# Reading the interface between a minibinder and GrpE

The target is GrpE from Rhodobacterales: MTDQNEQPMDDFLNDPLADQDEDAVLRLTAERDEMRDKWMRALADAENSRKRADKDRRDAENYGGSRLARDLLPVHDALTRALDAATDEQRAAASALIEGVDLTLRELSNVFTKHGITVIRPELGEKFDPTFHEAMFEAPAPGTVAGEVIQVMDNGFRLHDRLLRPAKVGVSSTPAS

The starting design is a minibinder of 74 residues: GEQIVQRFGFSRAPELTEEVRRRFLREAEYQLQMYLRAYGLDGIPPENIEILRVYISERVPEGIHLTVEYLVRQ

A model of the two together, with the target as the first chain:
């Protein structure tokens, strides 16, 4: 054998059986790479699904009580109106009852605060803001200009960064001079 | 000649009934009287306060909004 490294390797490399093995390796490598790419896409999809599920869970925790909160707003309204309607004579004659109602409203407001509910009550003379206010009433009012709040009919409420209900207000229609 | 417009929404009244209309007008009258008192207009005789019209001003998912237009003459 005068050229053992070239002839046996040349004959072996040109062997039809060796070519079949090389083609099989190339085919299996391509299949492995394709399956790895599919697996990497599946991992990315699973991570995105997990992130969405986490967001949905946090949103459900923060906002799952929003229907109950909305249904409780008339209770808050009724307590507020009862205290606002009480005359000085009624307060003096039934002070323990008035204190009980006042305490009840404060406890309800504390529960709202614990759950991330905050009150929207514009000041009289404040500019009407359609983001947080609903105009229920408009009329001329001395000392005001159009677009100013002249009456607060009901408080508005937010749940975290979502509006539960706008403040219901009356606005001035008085023309600017 | 002054004119006052009031509008209310009813989240649980999907349609206009006589009961809904009556409840709306009671609340509207209350708010009108609060306004008149607050702005020194409470001496106006009842014959100087007229309802011009009552109508559905908006439909929302929570129900209907009604509007009443008053004419208040000083």
């Amino acid at each position: 054998m005068t050229d053992q490294n070239e002839q046996p390797m040349d004959d072996f490399l040109n062997d039809p059986l060796a070519d079949q093995d090389e083609d099989a390796v190339l085919r299996l490598t391509a299949e492995r790479d394709e399956m790895r790419d599919k697996w990497m896409r599946a991992l990315a999809d699973a991570e995105n699904s997990r992130k969405r599920a986490d967001k949905d869970r946090r949103d459900a925790e923060n906002y799952g009580g929003s229907r109950l909160a909305r249904d409780l707003l008339p209770v808050h309204d009724a307590l507020t109106r009862a205290l606002d309607a009480a005359t000085d004579e009624q307060r003096a004659a039934a002070s323990a009852l008035i204190e009980g109602v006042d305490l009840t409203l404060r406890e309800l407001s504390n529960v709202f605060t614990k759950h991330g509910i905050t009150v929207i009550r514009p000041e009289l003379g404040e500019k009407f803001d359609p983001t947080f206010h609903e105009a229920m009433f408009e009329a001329p009012a001395p000392g005001t200009v159009a677009g100013e709040v002249i009456q607060v009919m009901d408080n508005g409420f937010r749940l975290h960064d979502r509006l539960l209900r706008p403040a219901k207000v009356g606005v001035s229609s008085t023309p600017a001079s | 000649g002054e004119q006052i417009v009031q509008r209310f929404g009813f989240s649980r009244a999907p349609e206009l009934t006589e009961e809904v209309r009556r409840r709306f007008l009671r609340e509207a009258e209350y708010q009108l009287q609060m306004y008149l008192r607050a702005y020194g207009l409470d001496g106006i005789p009842p014959e100087n306060i007229e309802i011009l019209r009552v109508y559905i001003s908006e439909r929302v998912p929570e129900g209907i909004h009604l509007t009443v237009e008053y004419l208040v003459r000083q």

All structures and outcomes here are computed, and none has been measured in an experiment.

The site consists mainly of two stretches of target strand and loop, Ala135 to Pro142 and Ile150 to Met153. From the binder's first strand, Gln6 rests on target Phe137, and Phe8 on target Met136 and Met153. From its first helix, Gln31 hydrogen-bonds to target Gln151 and leans on Met153, while Glu27 forms a salt bridge with target Arg81. Farther along that helix, Tyr35 and Tyr39 cover nonpolar target side chains and hydrogen-bond to the target's backbone.

Each variant is built from the baseline, the best design so far, and compared with it. Changes always refer to the binder.

## E19R and Y39N

Do E19R and Y39N give this binder better affinity than the starting design has? No, predicted affinity is far poorer.

Binder Glu19 has no lasting contact, but Tyr39 lies against target Ala141, Pro142 and Ile150 and hydrogen-bonds to the Ile150 backbone. Asparagine is probably too small and polar to cover that patch, although the variant cannot be placed reliably enough to check.

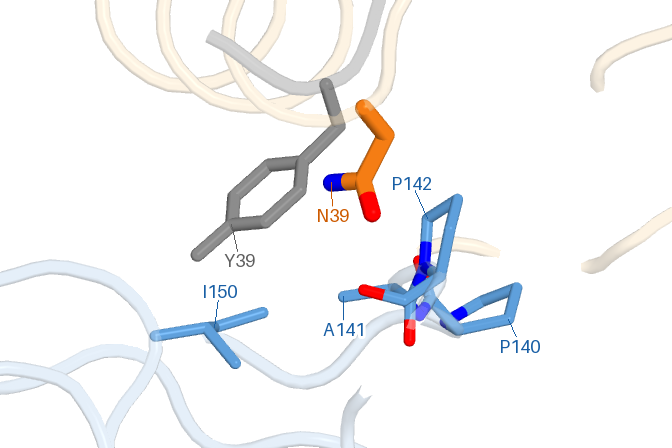
Y39N near target Pro140, Ala141, Pro142 and Ile150, overlaid on the baseline pose, with the old side chain gray, the new one orange and target residues blue. Throughout, dashed lines are the polar contacts of just the one model drawn; some don't hold up in repeat predictions, and the text doesn't count them.

## Q3N and Q31L

Do Q3N and Q31L compromise recognition of the target? Yes, predicted recognition is severely compromised.

Binder Gln3 only grazes target Pro140, whereas Gln31 makes a hydrogen bond to target Gln151 that a leucine side chain cannot. That loss may matter, but the changes come together and the new contacts are uncertain.

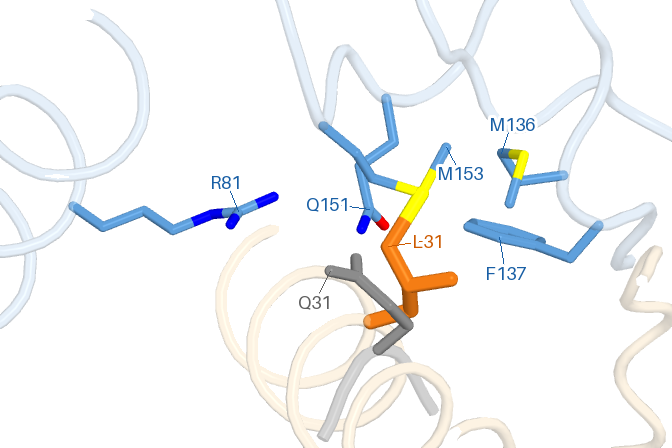
Q31L among target Arg81, Met136, Phe137, Gln151 and Met153.

## I4W and M34S

What is your best estimate: do I4W and M34S strengthen, weaken or preserve binding? They weaken it, by the computed estimate.

Binder Ile4 skims target Glu138 to Pro140, and binder Met34 just reaches target Gln151. One change adds a bulky ring and the other puts a small polar residue in the helix. With no dependable structure for the variant, such light contacts do not explain the loss.

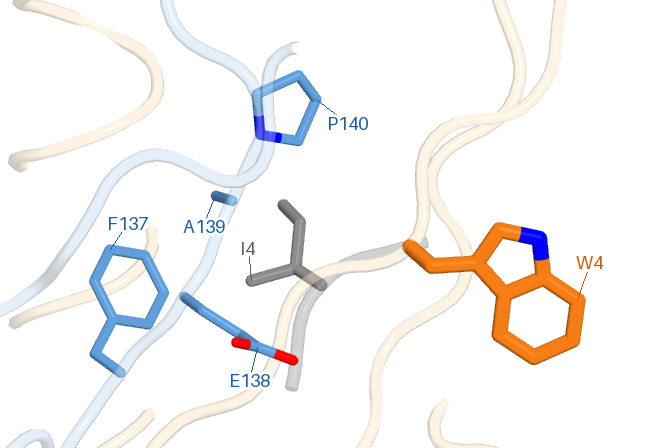
I4W beside target Phe137 to Pro140, overlaid on the baseline pose.

## R7D and Q31I

Which binds more tightly, the variant with R7D and Q31I or the baseline? The baseline does, in the prediction.

Isoleucine removes the binder amide that bonds to target Gln151, and its branched shape is less suited to a helix. R7D reverses a charge at the fringe of target Met136 and Phe137. Either could contribute, and where this variant sits is unresolved.

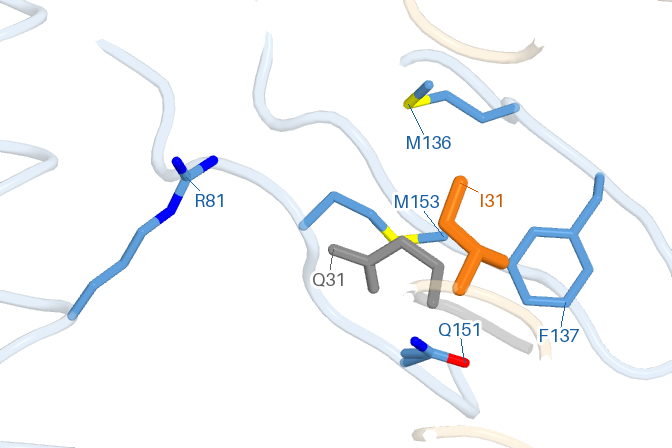
Q31I with target Arg81, Met136, Phe137, Gln151 and Met153.

## Q3T, Q31E and Y39V

In the model, do Q3T, Q31E and Y39V tighten or loosen the complex? They loosen it greatly.

No convincing arrangement emerges, so we reason from the old contacts. Valine lacks the reach and hydroxyl of binder Tyr39, and glutamate would bring a charge next to nonpolar target Met153. Both seem likelier causes than the change at binder Gln3, which is hardly engaged.

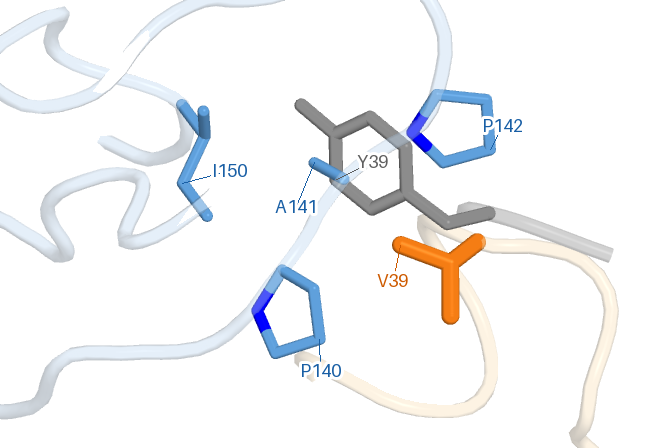
Y39V beside target Pro140, Ala141, Pro142 and Ile150.

## I4T and Y39E

Is binding better after I4T and Y39E, or not? It is not; it is predicted to be much worse.

Binder Ile4 is peripheral, but Y39E swaps an aromatic ring for a carboxylate at the patch formed by target Ala141, Pro142 and Ile150. Those side chains offer nothing to balance a charge, a plausible penalty even though the variant's position is unclear.

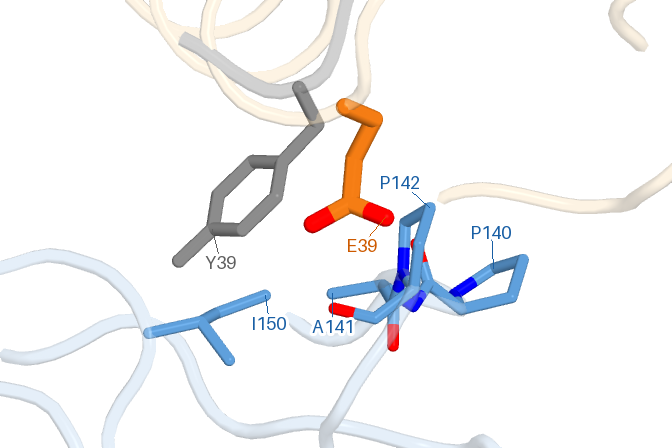
Y39E near target Pro140 to Pro142 and Ile150, overlaid on the baseline pose.

## E2K and R12L

Do E2K and R12L give better affinity than the baseline has? No, the expected affinity is poorer.

Binder Glu2 merely brushes target Pro140, and binder Arg12 sits in a loop with no regular partner on the target. The variant has no trustworthy placement, and the contacts leave this result unexplained.

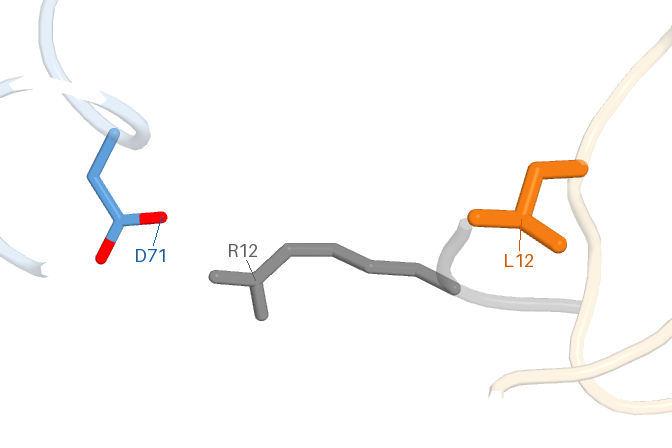
R12L with target Asp71, overlaid on the baseline pose.

## R12K, Q31M and Y39F

Do R12K, Q31M and Y39F compromise recognition? Yes, modelled recognition suffers.

Lysine keeps the binder loop's positive charge. Methionine and phenylalanine roughly preserve size, but drop the polar groups available to target Gln151 and the Ile150 backbone. Lost hydrogen bonding is a reasonable inference, without a reliable new structure to confirm it.

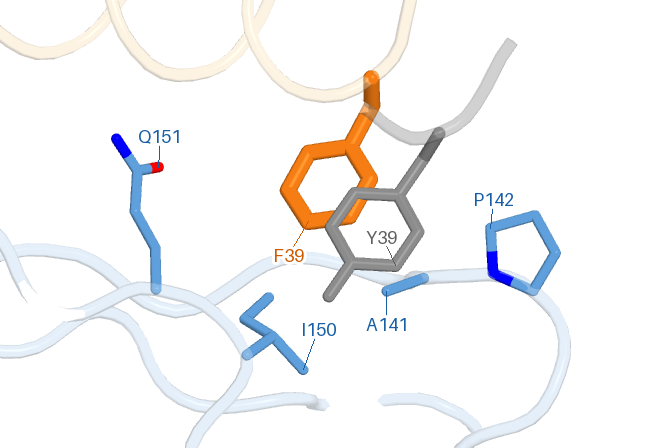
Y39F beside target Ala141, Pro142, Ile150 and Gln151.

## Q3F and Q6R

Would you expect Q3F and Q6R to strengthen, weaken or preserve binding? They strengthen it, by this prediction.

Binder Phe3 now settles against target Pro140, which glutamine scarcely reached. Where Gln6 rested on target Phe137, Arg6 forms a salt bridge with target Glu138, and their backbones hydrogen-bond as paired strands do. Binder Phe8 also picks up target Ala135, while Tyr39 loses its packing against target Ile150.

Charge pairing and better cover for the proline could both help. Both changes are carried into the new baseline.

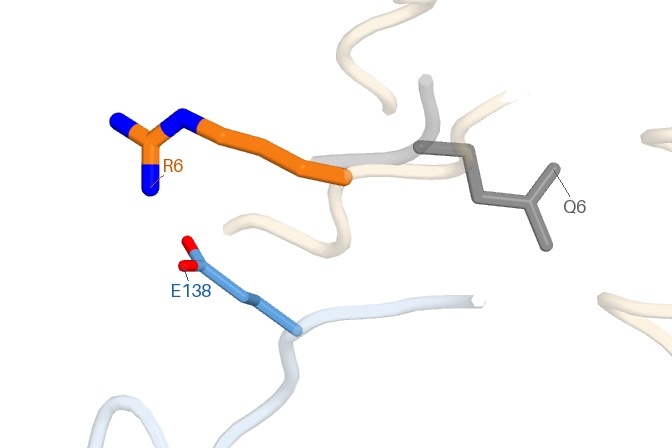
Q6R with target Glu138, the old binder overlaid on the new pose.

## F3Q and Y39F

Compare the variant carrying F3Q and Y39F with the baseline: which binds more tightly? The prediction favors the baseline.

The restored binder Gln3 keeps contact with target Pro140. Phe39 lies against target Ala141 and Ile150, but gives up Pro142 and the hydrogen bond to the Ile150 backbone. This points to the tyrosine hydroxyl, though F3Q may share the cost.

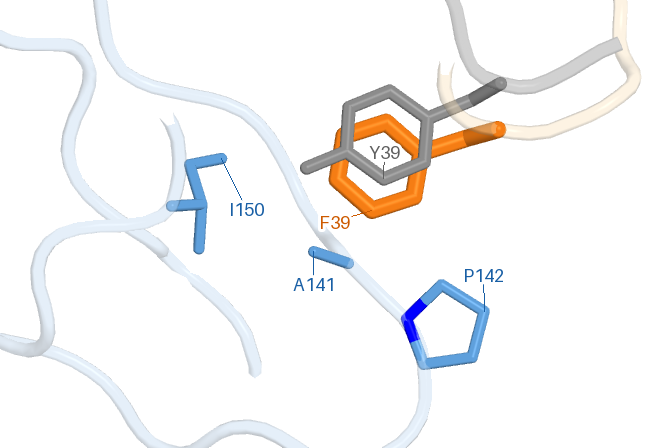
Y39F against target Ala141, Pro142 and Ile150.

## I4T and Q33R

Do I4T and Q33R tighten or loosen the modelled complex? Neither; it is about unchanged.

Binder Thr4 brushes the same target residues as isoleucine did, and position 33 makes no persistent contact before or after. Binder Arg6 adds some packing against target Glu138 without evident benefit. Neither change is kept.

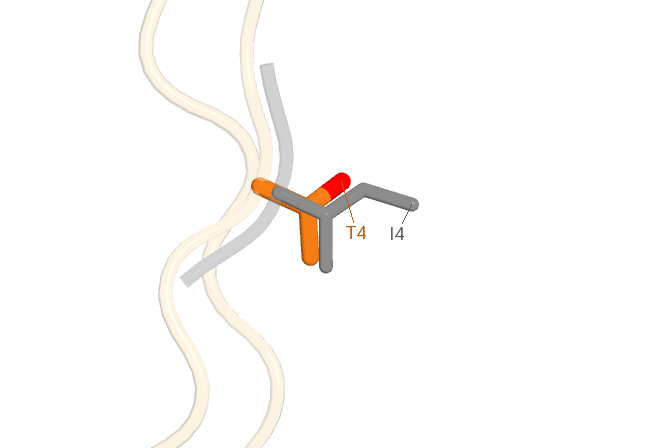
I4T, with no target residue near enough to be drawn.

## F3I, R7V and V72I

Is binding better after F3I, R7V and V72I? Better, yes, according to the model.

Binder Ile3 still covers target Pro140, so that contact needs no aromatic ring. Val7 touches target Met136 more lightly than Arg7 does in the baseline, and position 72 stays out of the interface. The contacts at these positions do not explain the gain; perhaps isoleucine and valine, which favor strands, steady the binder's first strand.

All three changes are kept. In this new baseline, binder Tyr39 again lies against target Ile150, and binder Gln31 has only glancing contacts.

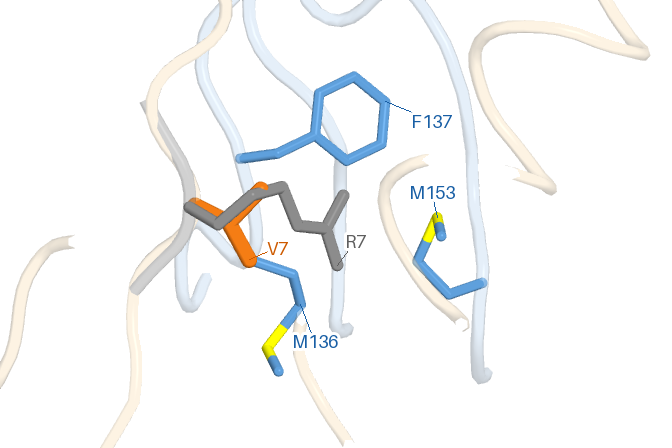
R7V near target Met136, Phe137 and Met153.

## F8I and M34Y

Do F8I and M34Y improve on the baseline's affinity? No, computed affinity is poorer.

Binder Phe8 spreads across target Ala135 to Glu138. Isoleucine retains Ala135, Met136 and the backbone hydrogen bond to Met136, but loses the rest. Binder Tyr39 also loses its bond to the target Ile150 backbone. New packing, by binder Tyr34 on target Gln151 and binder Gln31 on target Phe137, apparently fails to compensate.

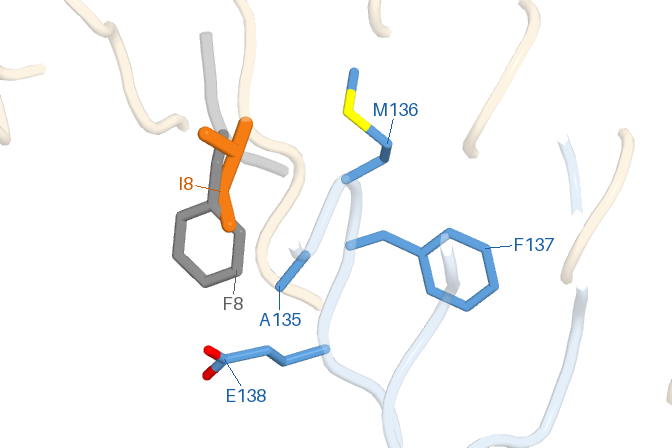
F8I along target Ala135, Met136, Phe137 and Glu138.

## I4T and Q31Y

Is recognition compromised by I4T and Q31Y? Yes, and heavily so in the prediction.

Binder Tyr31 hydrogen-bonds to target Arg81 and presses on Met153, where glutamine made only faint contact. But the binder shifts: Thr4 loses the light contacts of Ile4, and Ile3 comes off target Pro140. The new helix contacts may therefore come at the strand's expense.

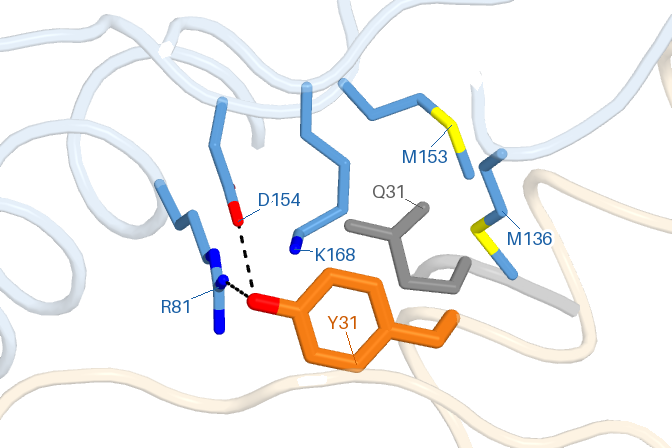
Q31Y among target Arg81, Met136, Met153, Asp154 and Lys168, the old binder overlaid on the new pose.

## R6V, Q31M and Y39D

By your estimate, do R6V, Q31M and Y39D strengthen, weaken or preserve binding? They are predicted to weaken it sharply.

Valine cannot reproduce the salt bridge from binder Arg6 to target Glu138, and aspartate offers a short, charged side chain to the nonpolar patch under binder Tyr39. These losses probably outweigh the change at the lightly engaged Gln31, though the model finds no clear fit for the variant.

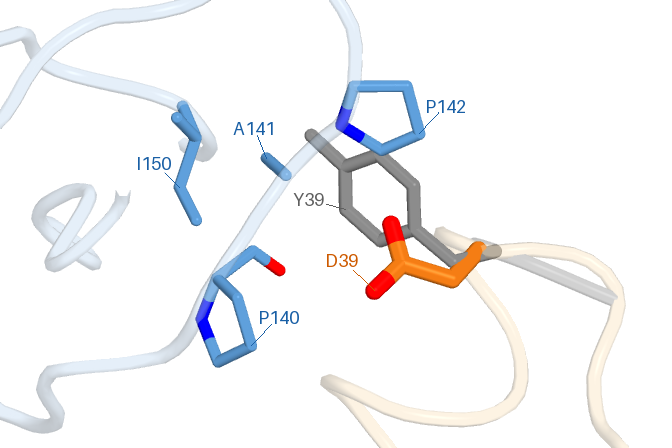
Y39D near target Pro140 to Pro142 and Ile150, overlaid on the baseline pose.

## I4T, Q31Y and I72L

Which holds the target more tightly, the variant with I4T, Q31Y and I72L or the baseline? The baseline, by a wide predicted margin.

Binder Ile4 and Gln31 touch the target lightly, Ile72 has no stable contact, and the variant's own contacts cannot be read with confidence. I4T and Q31Y have now fared badly together twice, which suggests that I72L is not needed to explain the loss.

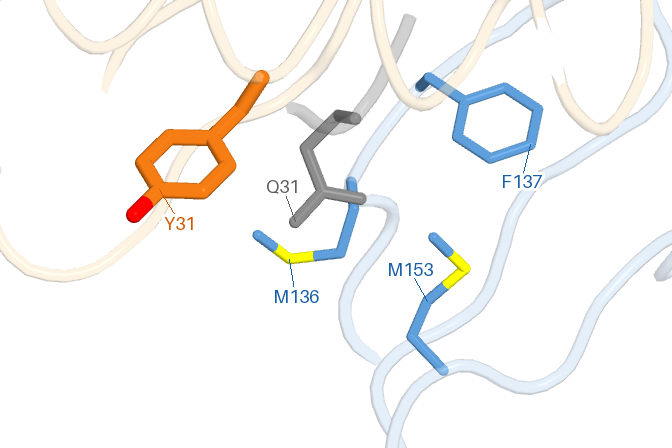
Q31Y near target Met136, Phe137 and Met153, overlaid on the baseline pose.

## I3Y and V5L

In the model, do I3Y and V5L tighten or loosen the complex? They loosen it.

Binder Tyr3 stays on target Pro140, and Leu5 adds target Phe137 to valine's contact with Ala139. The contacts give no reason for the decline. Both changes remove branching next to the backbone, so a less stable strand is one possibility.

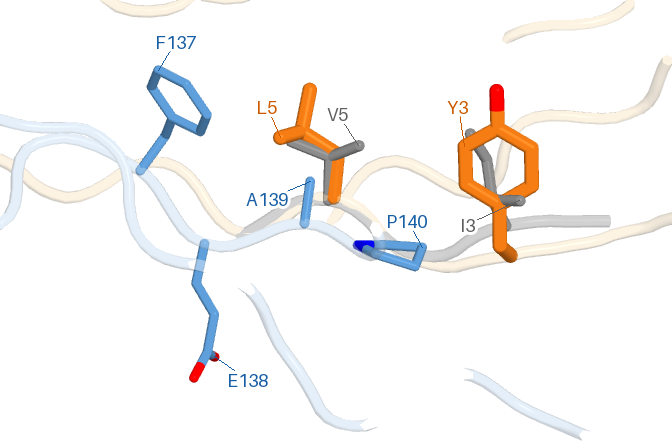
V5L and I3Y beside target Phe137, Glu138, Ala139 and Pro140.

## Q31Y and G43D

Is binding better after Q31Y and G43D, or not? Yes, predicted binding is better, and both changes are kept.

Binder Tyr31 lies against target Met136 and Met153, whose flexible, sulfur-containing side chains suit an aromatic ring. The backbone of binder Met34 gains a hydrogen bond to target Gln151. Asp43, like the glycine it replaces, sits in a binder loop without sustained target contact.

The ring's packing is a plausible source of the gain, yet Q31Y fares far worse in both variants containing I4T, a change tolerated alongside Q33R. Tyr31 may depend on Ile4 to keep the strand seated, or Asp43 may help indirectly. No variant separates these explanations.

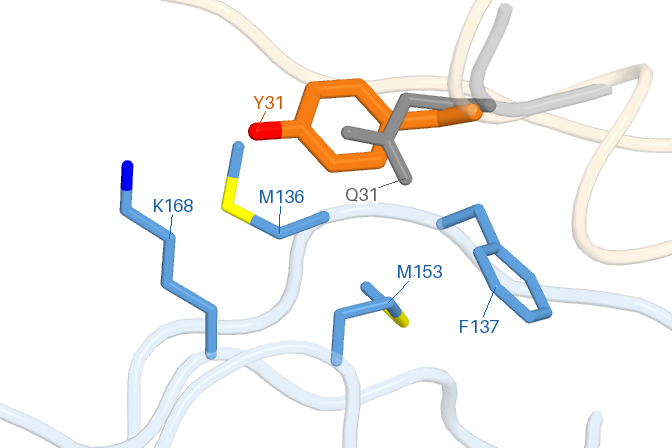
Q31Y with target Met136, Phe137, Met153 and Lys168.

## What this target wants from a binder

The variant with Q31Y and G43D is the best overall: GEIIVRVFGFSRAPELTEEVRRRFLREAEYYLQMYLRAYGLDDIPPENIEILRVYISERVPEGIHLTVEYLIRQ

It differs from the start by Q3I, Q6R, R7V, Q31Y, G43D and V72I. It is predicted to bind far better, with a confidently modelled interface.

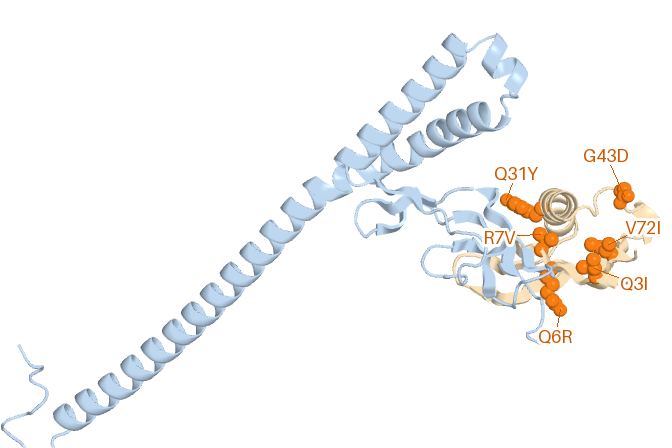
The whole final complex, with the target pale blue, the binder pale orange and side chains that differ from the start as orange spheres.

The predictions favor a binder strand that pairs with the target backbone at Met136 and Glu138. Along it, they favor a nonpolar Ile3 on target Pro140, a compact Val5 on target Ala139, a positive Arg6 opposite target Glu138, and the broad ring of Phe8 across target Ala135 to Glu138.

On the binder helix, they favor aromatic side chains. Tyr31 meets the target's Met136 and Met153, with binder Met34 also against Met153. Tyr35 and Tyr39 combine nonpolar packing with hydrogen bonds to the target backbone at Pro140 and Ile150, respectively, although Tyr35 is never varied.

Because every variant combines changes, advice on any single position is an inference. The clearest warning is against replacing binder Tyr39: variants with phenylalanine are predicted to be worse, and those with smaller or acidic residues far worse. The predictions also discourage shrinking Phe8, removing the charge of Arg6, enlarging Ile3 and Val5 together, and pairing Tyr31 with Thr4.